# Shaping a minibinder against Cas2

The starting design is a 90-residue minibinder lying across the bacterial CRISPR-associated endoribonuclease Cas2.

Target sequence: MTTHSKRVWLVCYDIANDKRLRKVYKLCRGYGEHLQYSVFRCVLSDLRLAEMKARLLDVVDERQDQVMFAFLGTSDADRAWRIDTIGIPFDDPERVVRVV

Starting design: DIDRLDEELDNPMDEFDEVIEILIALLAARESGASSGPPPPLPAPNAELVEVLSGASSDELEAILRQLEKMRERRYERRRRRERGRRRRR

This is the structural model for those sequences.
């Protein structure tokens, strides 16, 4: 298991409450670079990504909020892409993983 | 920087419009087979965002677009319901 290698994730969120939104923004600032409102570029190991997801689960309301984590594949052959989500379910192709 | 957070929270702009426009433009260029042409012009785009998305496969861009469209639709609907509720309570 190569949990120490870092990968680039695009993290996007929709948070329905201003108090939770401020918490989510501050949390994301600790894990990545702000690209635009509610959109971050995060360079994370698998361990740091799991930590980020766990901390987001403590803040979001899973019935009102939604967070998307997109691992962007590269032109390298056979590089799998993946989208993980927290909160409201996404109607998905096979490569989208809901975090429960 | 806290000041940036406050500024963003007060901004009424829909943050997903720019990303969605970039995704649609990239997918349209790929579907038309215009791979030999110049990249589609994007109005004052976030260049880092375009670079990040340009490397992804068309399948992934479509999945991201669908997710963002749903997130934007939910945000629009939430805002519209709050606005209608205020007007009805007068």
């Amino acid at each position: 298991m190569t949990t120490h290698s870092k990968r680039v994730w695009l993290v996007c969120y929709d948070i329905a409450n201003d108090k939770r939104l401020r918490k989510v923004y501050k949390l994301c600032r600790g894990y990545g670079e702000h690209l635009q409102y509610s959109v971050f570029r995060c360079v994370l190991s698998d361990l740091r990504l799991a930590e980020m997801k766990a901390r987001l689960l403590d803040v979001v309301d899973e019935r009102q909020d939604q967070v998307m984590f997109a691992f962007l594949g590269t032109s390298d052959a056979d590089r799998a892409w993946r989208i993980d989500t927290i909160g409201i379910p996404f109607d998905d192709p096979e490569r989208v993983v809901r975090v429960v | 920087d806290i000041d940036r957070l406050d500024e963003e929270l007060d901004n009424p702009m829909d943050e997903f419009d720019e990303v969605i426009e970039i995704l649609i433009a990239l997918l349209a260029a790929r579907e038309s087979g215009a791979s030999s042409g110049p990249p589609p012009p994007l109005p004052a785009p976030n260049a880092e965002l375009v670079e990040v998305l340009s490397g992804a496969s068309s399948d992934e861009l479509e999945a991201i677009l669908r997710q963002l469209e749903k997130m934007r639709e939910r945000r629009y609907e939430r805002r519209r319901r709050r606005e209608r509720g205020r007007r009805r309570r007068r």

The binder's N-terminal loop rests on the target helix bearing L21, R22 and Y25. Its first helix meets target Q36 through V39, its second touches L35 and R41, and its third runs from W81 across M68 and C12 to D14. Nothing here has been tested at the bench: structures and binding effects alike are computed.

Each design mutates the template, the best binder so far, and is compared with it. Mutations always refer to binder residues.

## Design 1

What follows from E8->P + E60->P + A63->D + M71->T?

Result: A large predicted loss, with no reliable pose. In the template, E8 hydrogen-bonds to target H34, E60 and A63 lie against target W81, and M71 covers target Y13, D14 and Q66. Proline may disturb the third helix, and aspartate puts charge beside an aromatic ring, but no single cause is isolated.

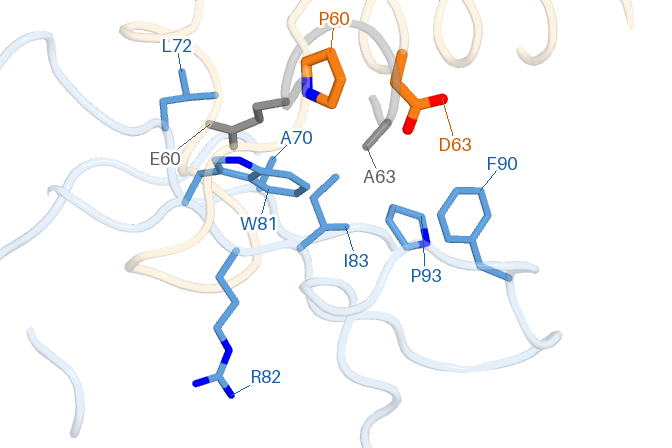
E60->P and A63->D laid onto the template's pose near target L72, W81 and I83, with old side chains gray, new ones orange and target residues blue. Each close-up shows one of several predicted models, with close polar atoms joined by dashes; the discussion ignores those that don't recur across predictions.

## Design 2

How does L9->I + E48->H + L49->A + M71->L fare?

Result: It is far inferior by the score, and its placement is uncertain. The mutations reshape L9 against target L21 and R22, remove the acid near target E33, trim the peripheral L49 and branch the side chain at 71. These mostly modest changes leave the collapse unexplained.

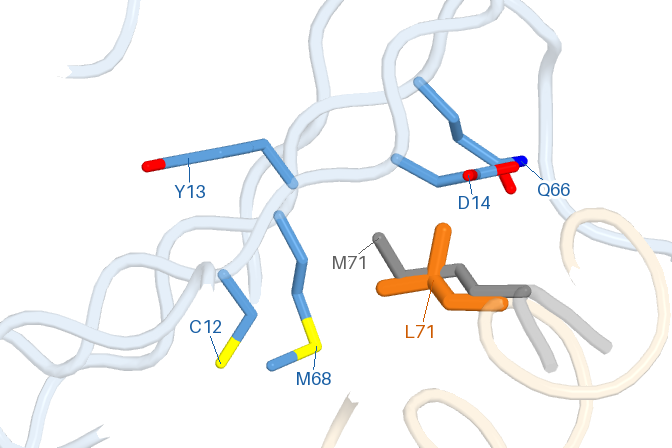
M71->L near target C12, Y13, D14 and Q66.

## Design 3

What does L5->I + L68->A do?

Result: It is predicted to weaken binding. I5 keeps target Y25 but loses R22 and K26. A68 no longer reaches target C12, which M71 now touches, and binder F16 leaves target S38 and V39. Thinner packing is a plausible cause.

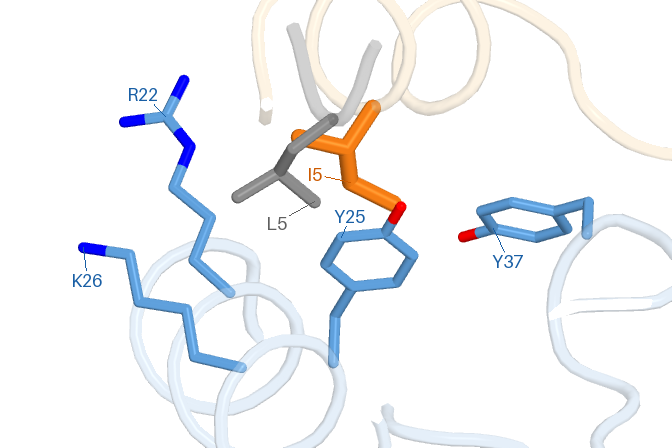
L5->I near target R22, Y25 and K26.

## Design 4

Is L9->V + V19->W an improvement?

Result: It underperforms in silico. The shorter V9 trades target L21 for Y25, while W19 leaves target Q36 for L10, C12 and V39. Binder F16 and L68 lose their contacts in that area, suggesting that the large indole displaces existing packing.

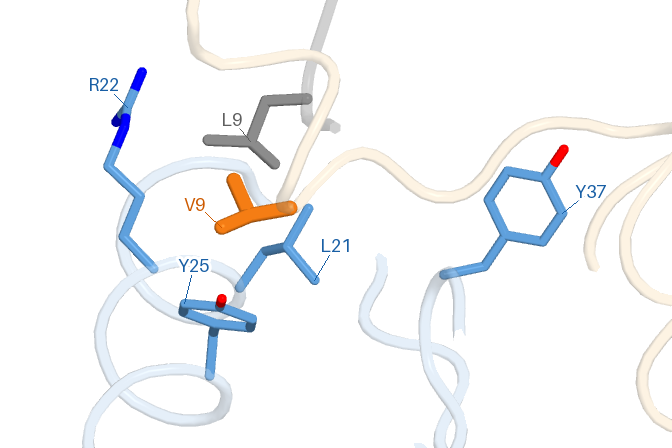
L9->V near target L21, R22 and Y25.

## Design 5

Where does E8->V + Q67->H land?

Result: Predicted binding is essentially unchanged. V8 gives up target Y25, H34 and Y37, while H67 keeps target M68 and F90 and adds I83. Binder E15 and R75 gain hydrogen bonds to the target backbone. Either E8 contributes little or these gains offset its loss.

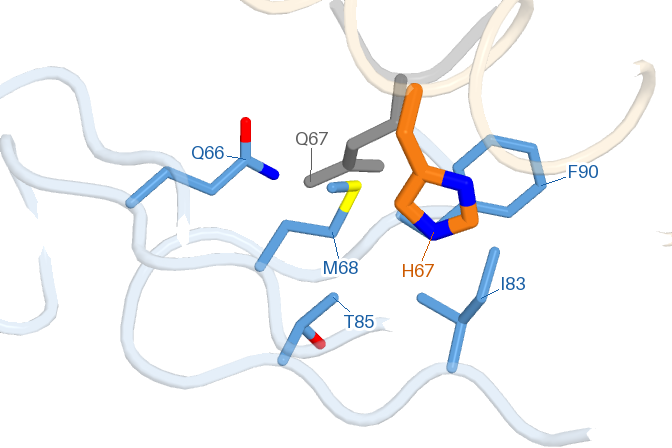
Q67->H near target M68, I83 and F90.

## Design 6

What is the effect of N46->V + A63->F?

Result: It is expected to reduce affinity. Loop position 46 remains marginal. F63 extends from target W81 to I83 and R95, but binder D59 loses W81. The ring may crowd a spot that accommodates alanine easily.

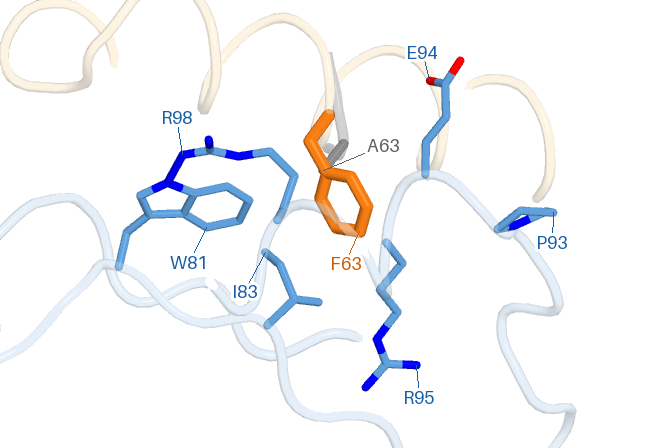
A63->F near target W81, I83 and R95.

## Design 7

How does Q67->V + M71->F, both in the third helix, compare?

Result: It is predicted to strengthen binding and becomes the template. F71 retains target Y13, D14 and Q66 and adds C12. V67 keeps target M68 but loses F90, and binder R75 gains target Y37. A rigid ring and a nonpolar neighbor plausibly suit these strands, though their contributions cannot be separated.

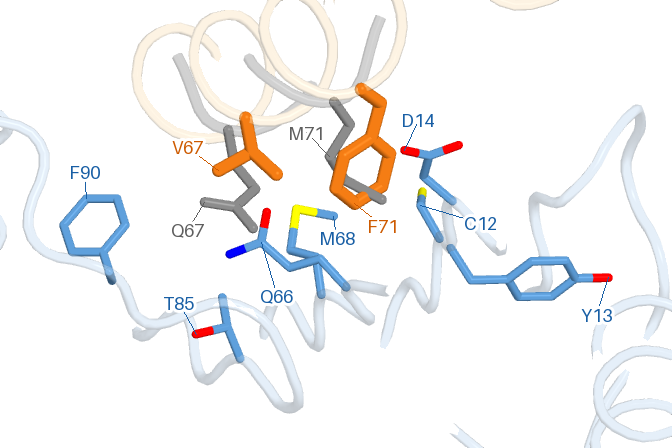
M71->F and Q67->V near target C12, Y13, D14, Q66 and M68.

## Design 8

What happens with N11->M + P12->D in the N-terminal loop?

Result: It is inferior by the score. Neither new residue holds a target contact, and N11 only grazed Y37 before. Nearby, L5 loses target R22 and L9 loses target L21, so removing the proline's constraint may let the loop shift.

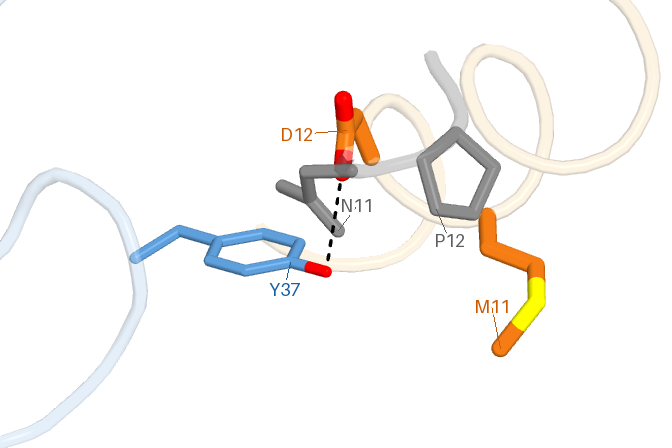
P12->D and N11->M near target Y37.

## Design 9

Does R4->K + R74->L help or hurt?

Result: It underperforms severely in silico, with no dependable pose. R4 merely brushes target H34, whereas R74 hydrogen-bonds to target Q66 and rests on I88. Leucine cannot make that bond, so position 74 is the likelier, though unproven, cause.

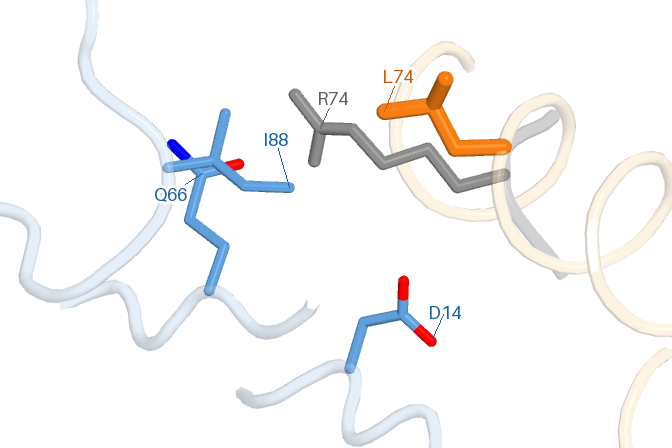
R74->L laid onto the template's pose near target D14, Q66 and I88.

## Design 10

What comes of V52->M + R78->Y?

Result: It is expected to reduce affinity sharply. M52 keeps target R41 and adds V8, L10 and L72. Y78, however, forfeits the salt bridge to target D14 and only skims A16 and D18. The lost charge pairing probably outweighs the added packing, although methionine could also crowd its site.

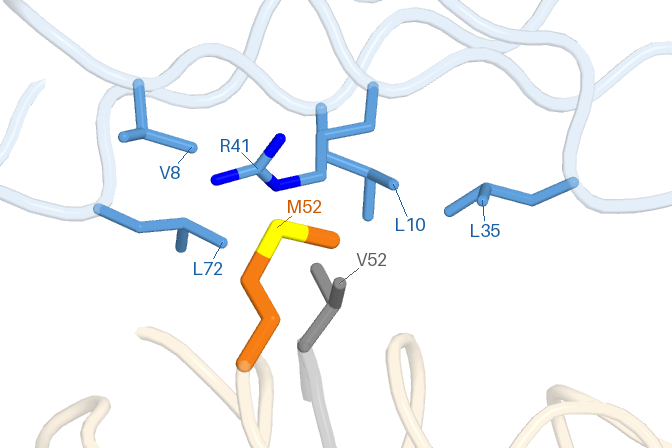
V52->M near target V8, L10, R41 and L72.

## Design 11

How does L5->T + D59->E + E60->L + L68->V perform?

Result: It outperforms the template in silico and replaces it. L60 keeps target L72 and W81 and adds I83, a greasy patch that should suit leucine better than glutamate. E59 stays on W81. T5 and V68 lose their target contacts, while binder N11 and E15 gain hydrogen bonds to target S38. The four mutations share the credit.

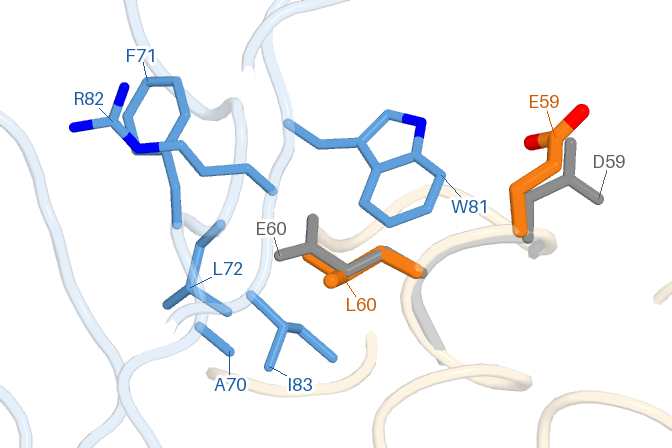
E60->L and D59->E near target L72, W81 and I83.

## Design 12

What does N46->Q + E48->A change?

Result: The score stays about level. Q46 loses the hydrogen bonds to target Q36 and the L35 backbone. A48 removes a negative charge near target E33 but also most of the packing on L35. These effects may cancel, or all be small.

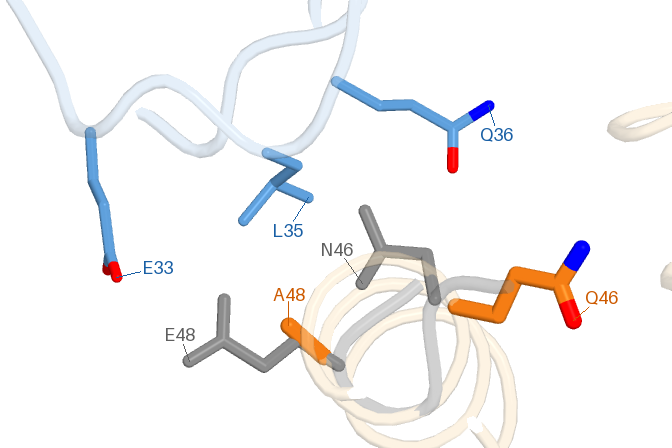
N46->Q and E48->A near target E33, L35 and Q36.

## Design 13

And S32->A + E48->A?

Result: Again, no appreciable change is predicted. Position 32 has no lasting target contact either way, making this a cleaner test of position 48. Relieving the apparent repulsion from target E33 brings no net benefit, perhaps because contact with L35 fades too.

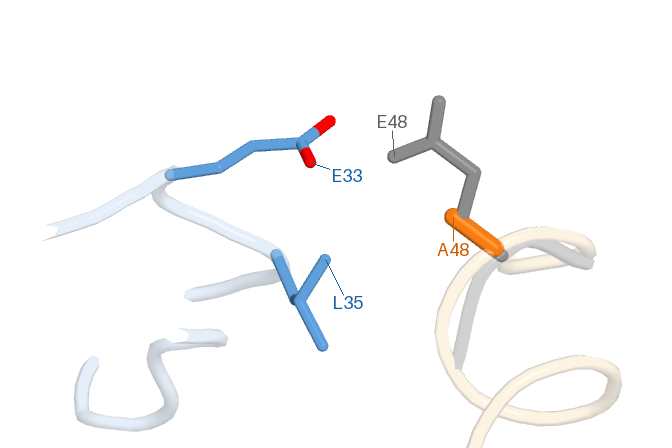
E48->A near target E33 and L35.

## Design 14

Where does E7->W + E15->A + A56->L + L60->W stand?

Result: It is predicted to weaken binding greatly. W7 gains target Y37 and L56 settles on target L72, but A15 cannot keep the hydrogen bonds to target S38, and N11 loses its own. W60 holds target W81 while exchanging L72 and I83 for F71 and A80. Added bulk seems a poor substitute for the earlier fit.

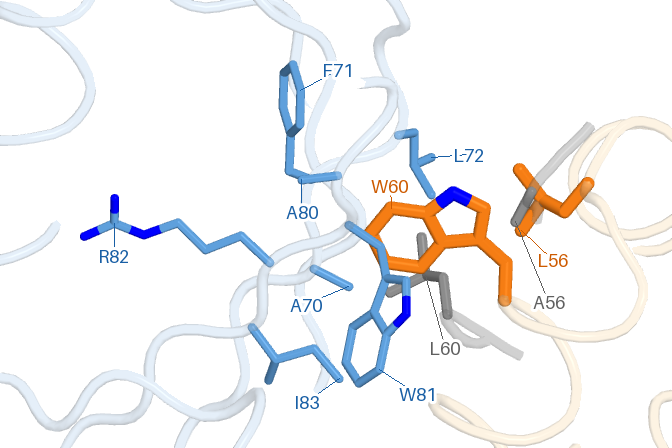
L60->W and A56->L near target L72, A80, W81 and I83.

## Design 15

What results from F16->N + N46->I + E59->Y + R78->F?

Result: A steep predicted loss, and the binder cannot be placed reliably. The mutations remove F16's ring from target C12 and D14, N46's hydrogen-bonding amide and R78's charge, and put tyrosine beside target W81. As in design 10, the D14 salt bridge is a suspect, here one of several.

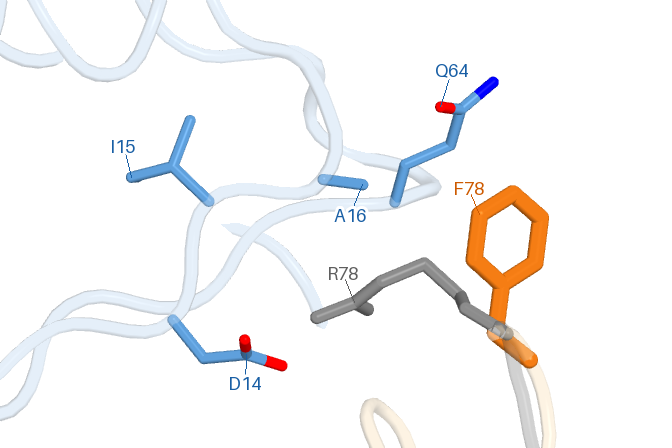
R78->F laid onto the template's pose near target D14 and A16.

## Design 16

How does E8->L + E15->Y + I64->M + F71->Y do?

Result: It is inferior by the score. L8 gains target Y25 and Y37, and M64 adds target I83. Y15 loses the hydrogen bonds to target S38. Y71 keeps target Q66 and hydrogen-bonds to T85, but abandons C12, Y13 and D14. Its hydroxyl may draw the ring out of its former seat.

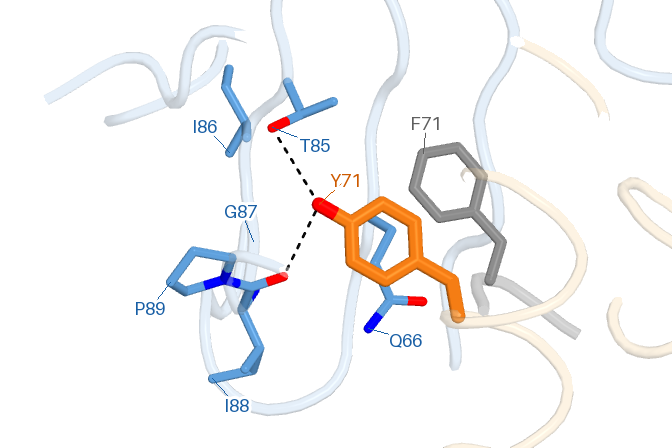
F71->Y, with the old binder laid onto the new pose, near target Q66, T85 and I88.

## Design 17

What about D10->L + E15->Q + I64->F + V67->A?

Result: It is expected to reduce affinity. Binder L10 gains target L21, R22 and Y25, as L9 loses L21. Q15 preserves the bonds to target S38, though N11 loses its own. F64 adds target L10 and C12, while A67 and A63 lose target I83. The new packing may simply displace the old.

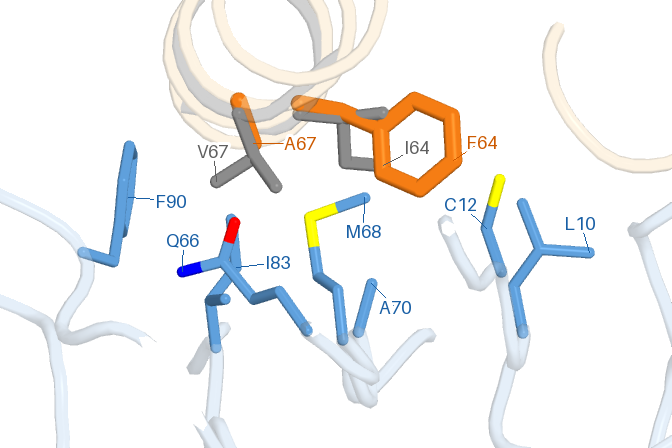
I64->F and V67->A near target L10, C12, M68, A70 and I83.

## Design 18

Does G55->Y + S57->N make a difference?

Result: It performs on a par with the template in silico. Position 55 stays clear of the target, and 57 only grazes target W81 before and after. The junction of the second and third helices appears tolerant here.

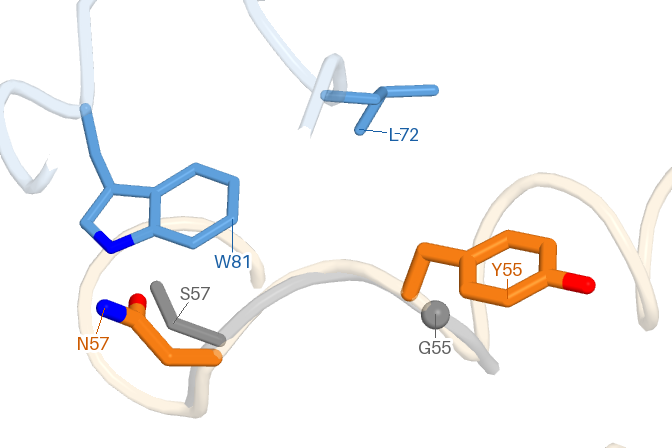
S57->N and G55->Y near target L72 and W81.

## Design 19

What is the outcome of D1->L + L49->R?

Result: A predicted loss. Position 1 remains off the target. R49 keeps target L35 and Q36 and hydrogen-bonds to both, but N46 loses its bond to the L35 backbone and F16 loses target D14. Arginine may be competing for partners already satisfied.

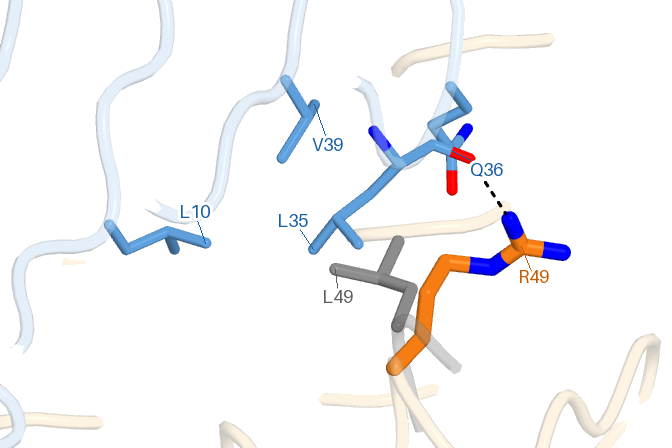
L49->R near target L35 and Q36.

## What this target wants

The best binder is design 11, which has a confidently modelled interface and outperforms the start in silico. It carries L5->T + D59->E + E60->L + Q67->V + L68->V + M71->F.

Final design: DIDRTDEELDNPMDEFDEVIEILIALLAARESGASSGPPPPLPAPNAELVEVLSGASSELLEAILRVVEKFRERRYERRRRRERGRRRRR

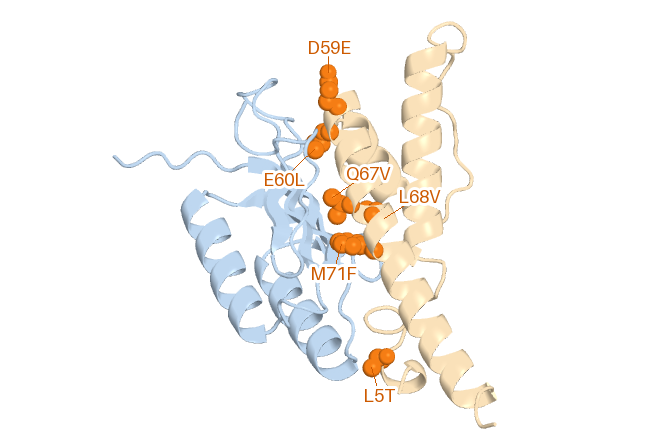
The whole final complex, with the target pale blue, the binder pale orange and side chains that differ from the start as orange spheres.

Since mutations always came in groups, the preferences at individual positions are inferences. The predictions favor a third helix with a compact nonpolar face: L60 and a small A63 against target W81 and I83, I64 and V67 over target M68, and phenylalanine at 71 against target C12, Y13 and D14. Beyond that face they favor arginines, R74 bonding to target Q66 and R78 pairing with target D14.

Elsewhere, the modelled interface rests on L9 against the target helix, N11 and E15 as hydrogen-bond partners for target S38, F16 on target C12 and D14, and L49 on target L35. Binder positions 32, 48, 55 and 57 tolerate the substitutions tried.

The predictions argue against proline in the third helix, uncharged replacements for R74 or R78, and large aromatics at 19, 60, 63 or 64. Extra contacts repeatedly accompany a predicted loss when established ones disappear with them.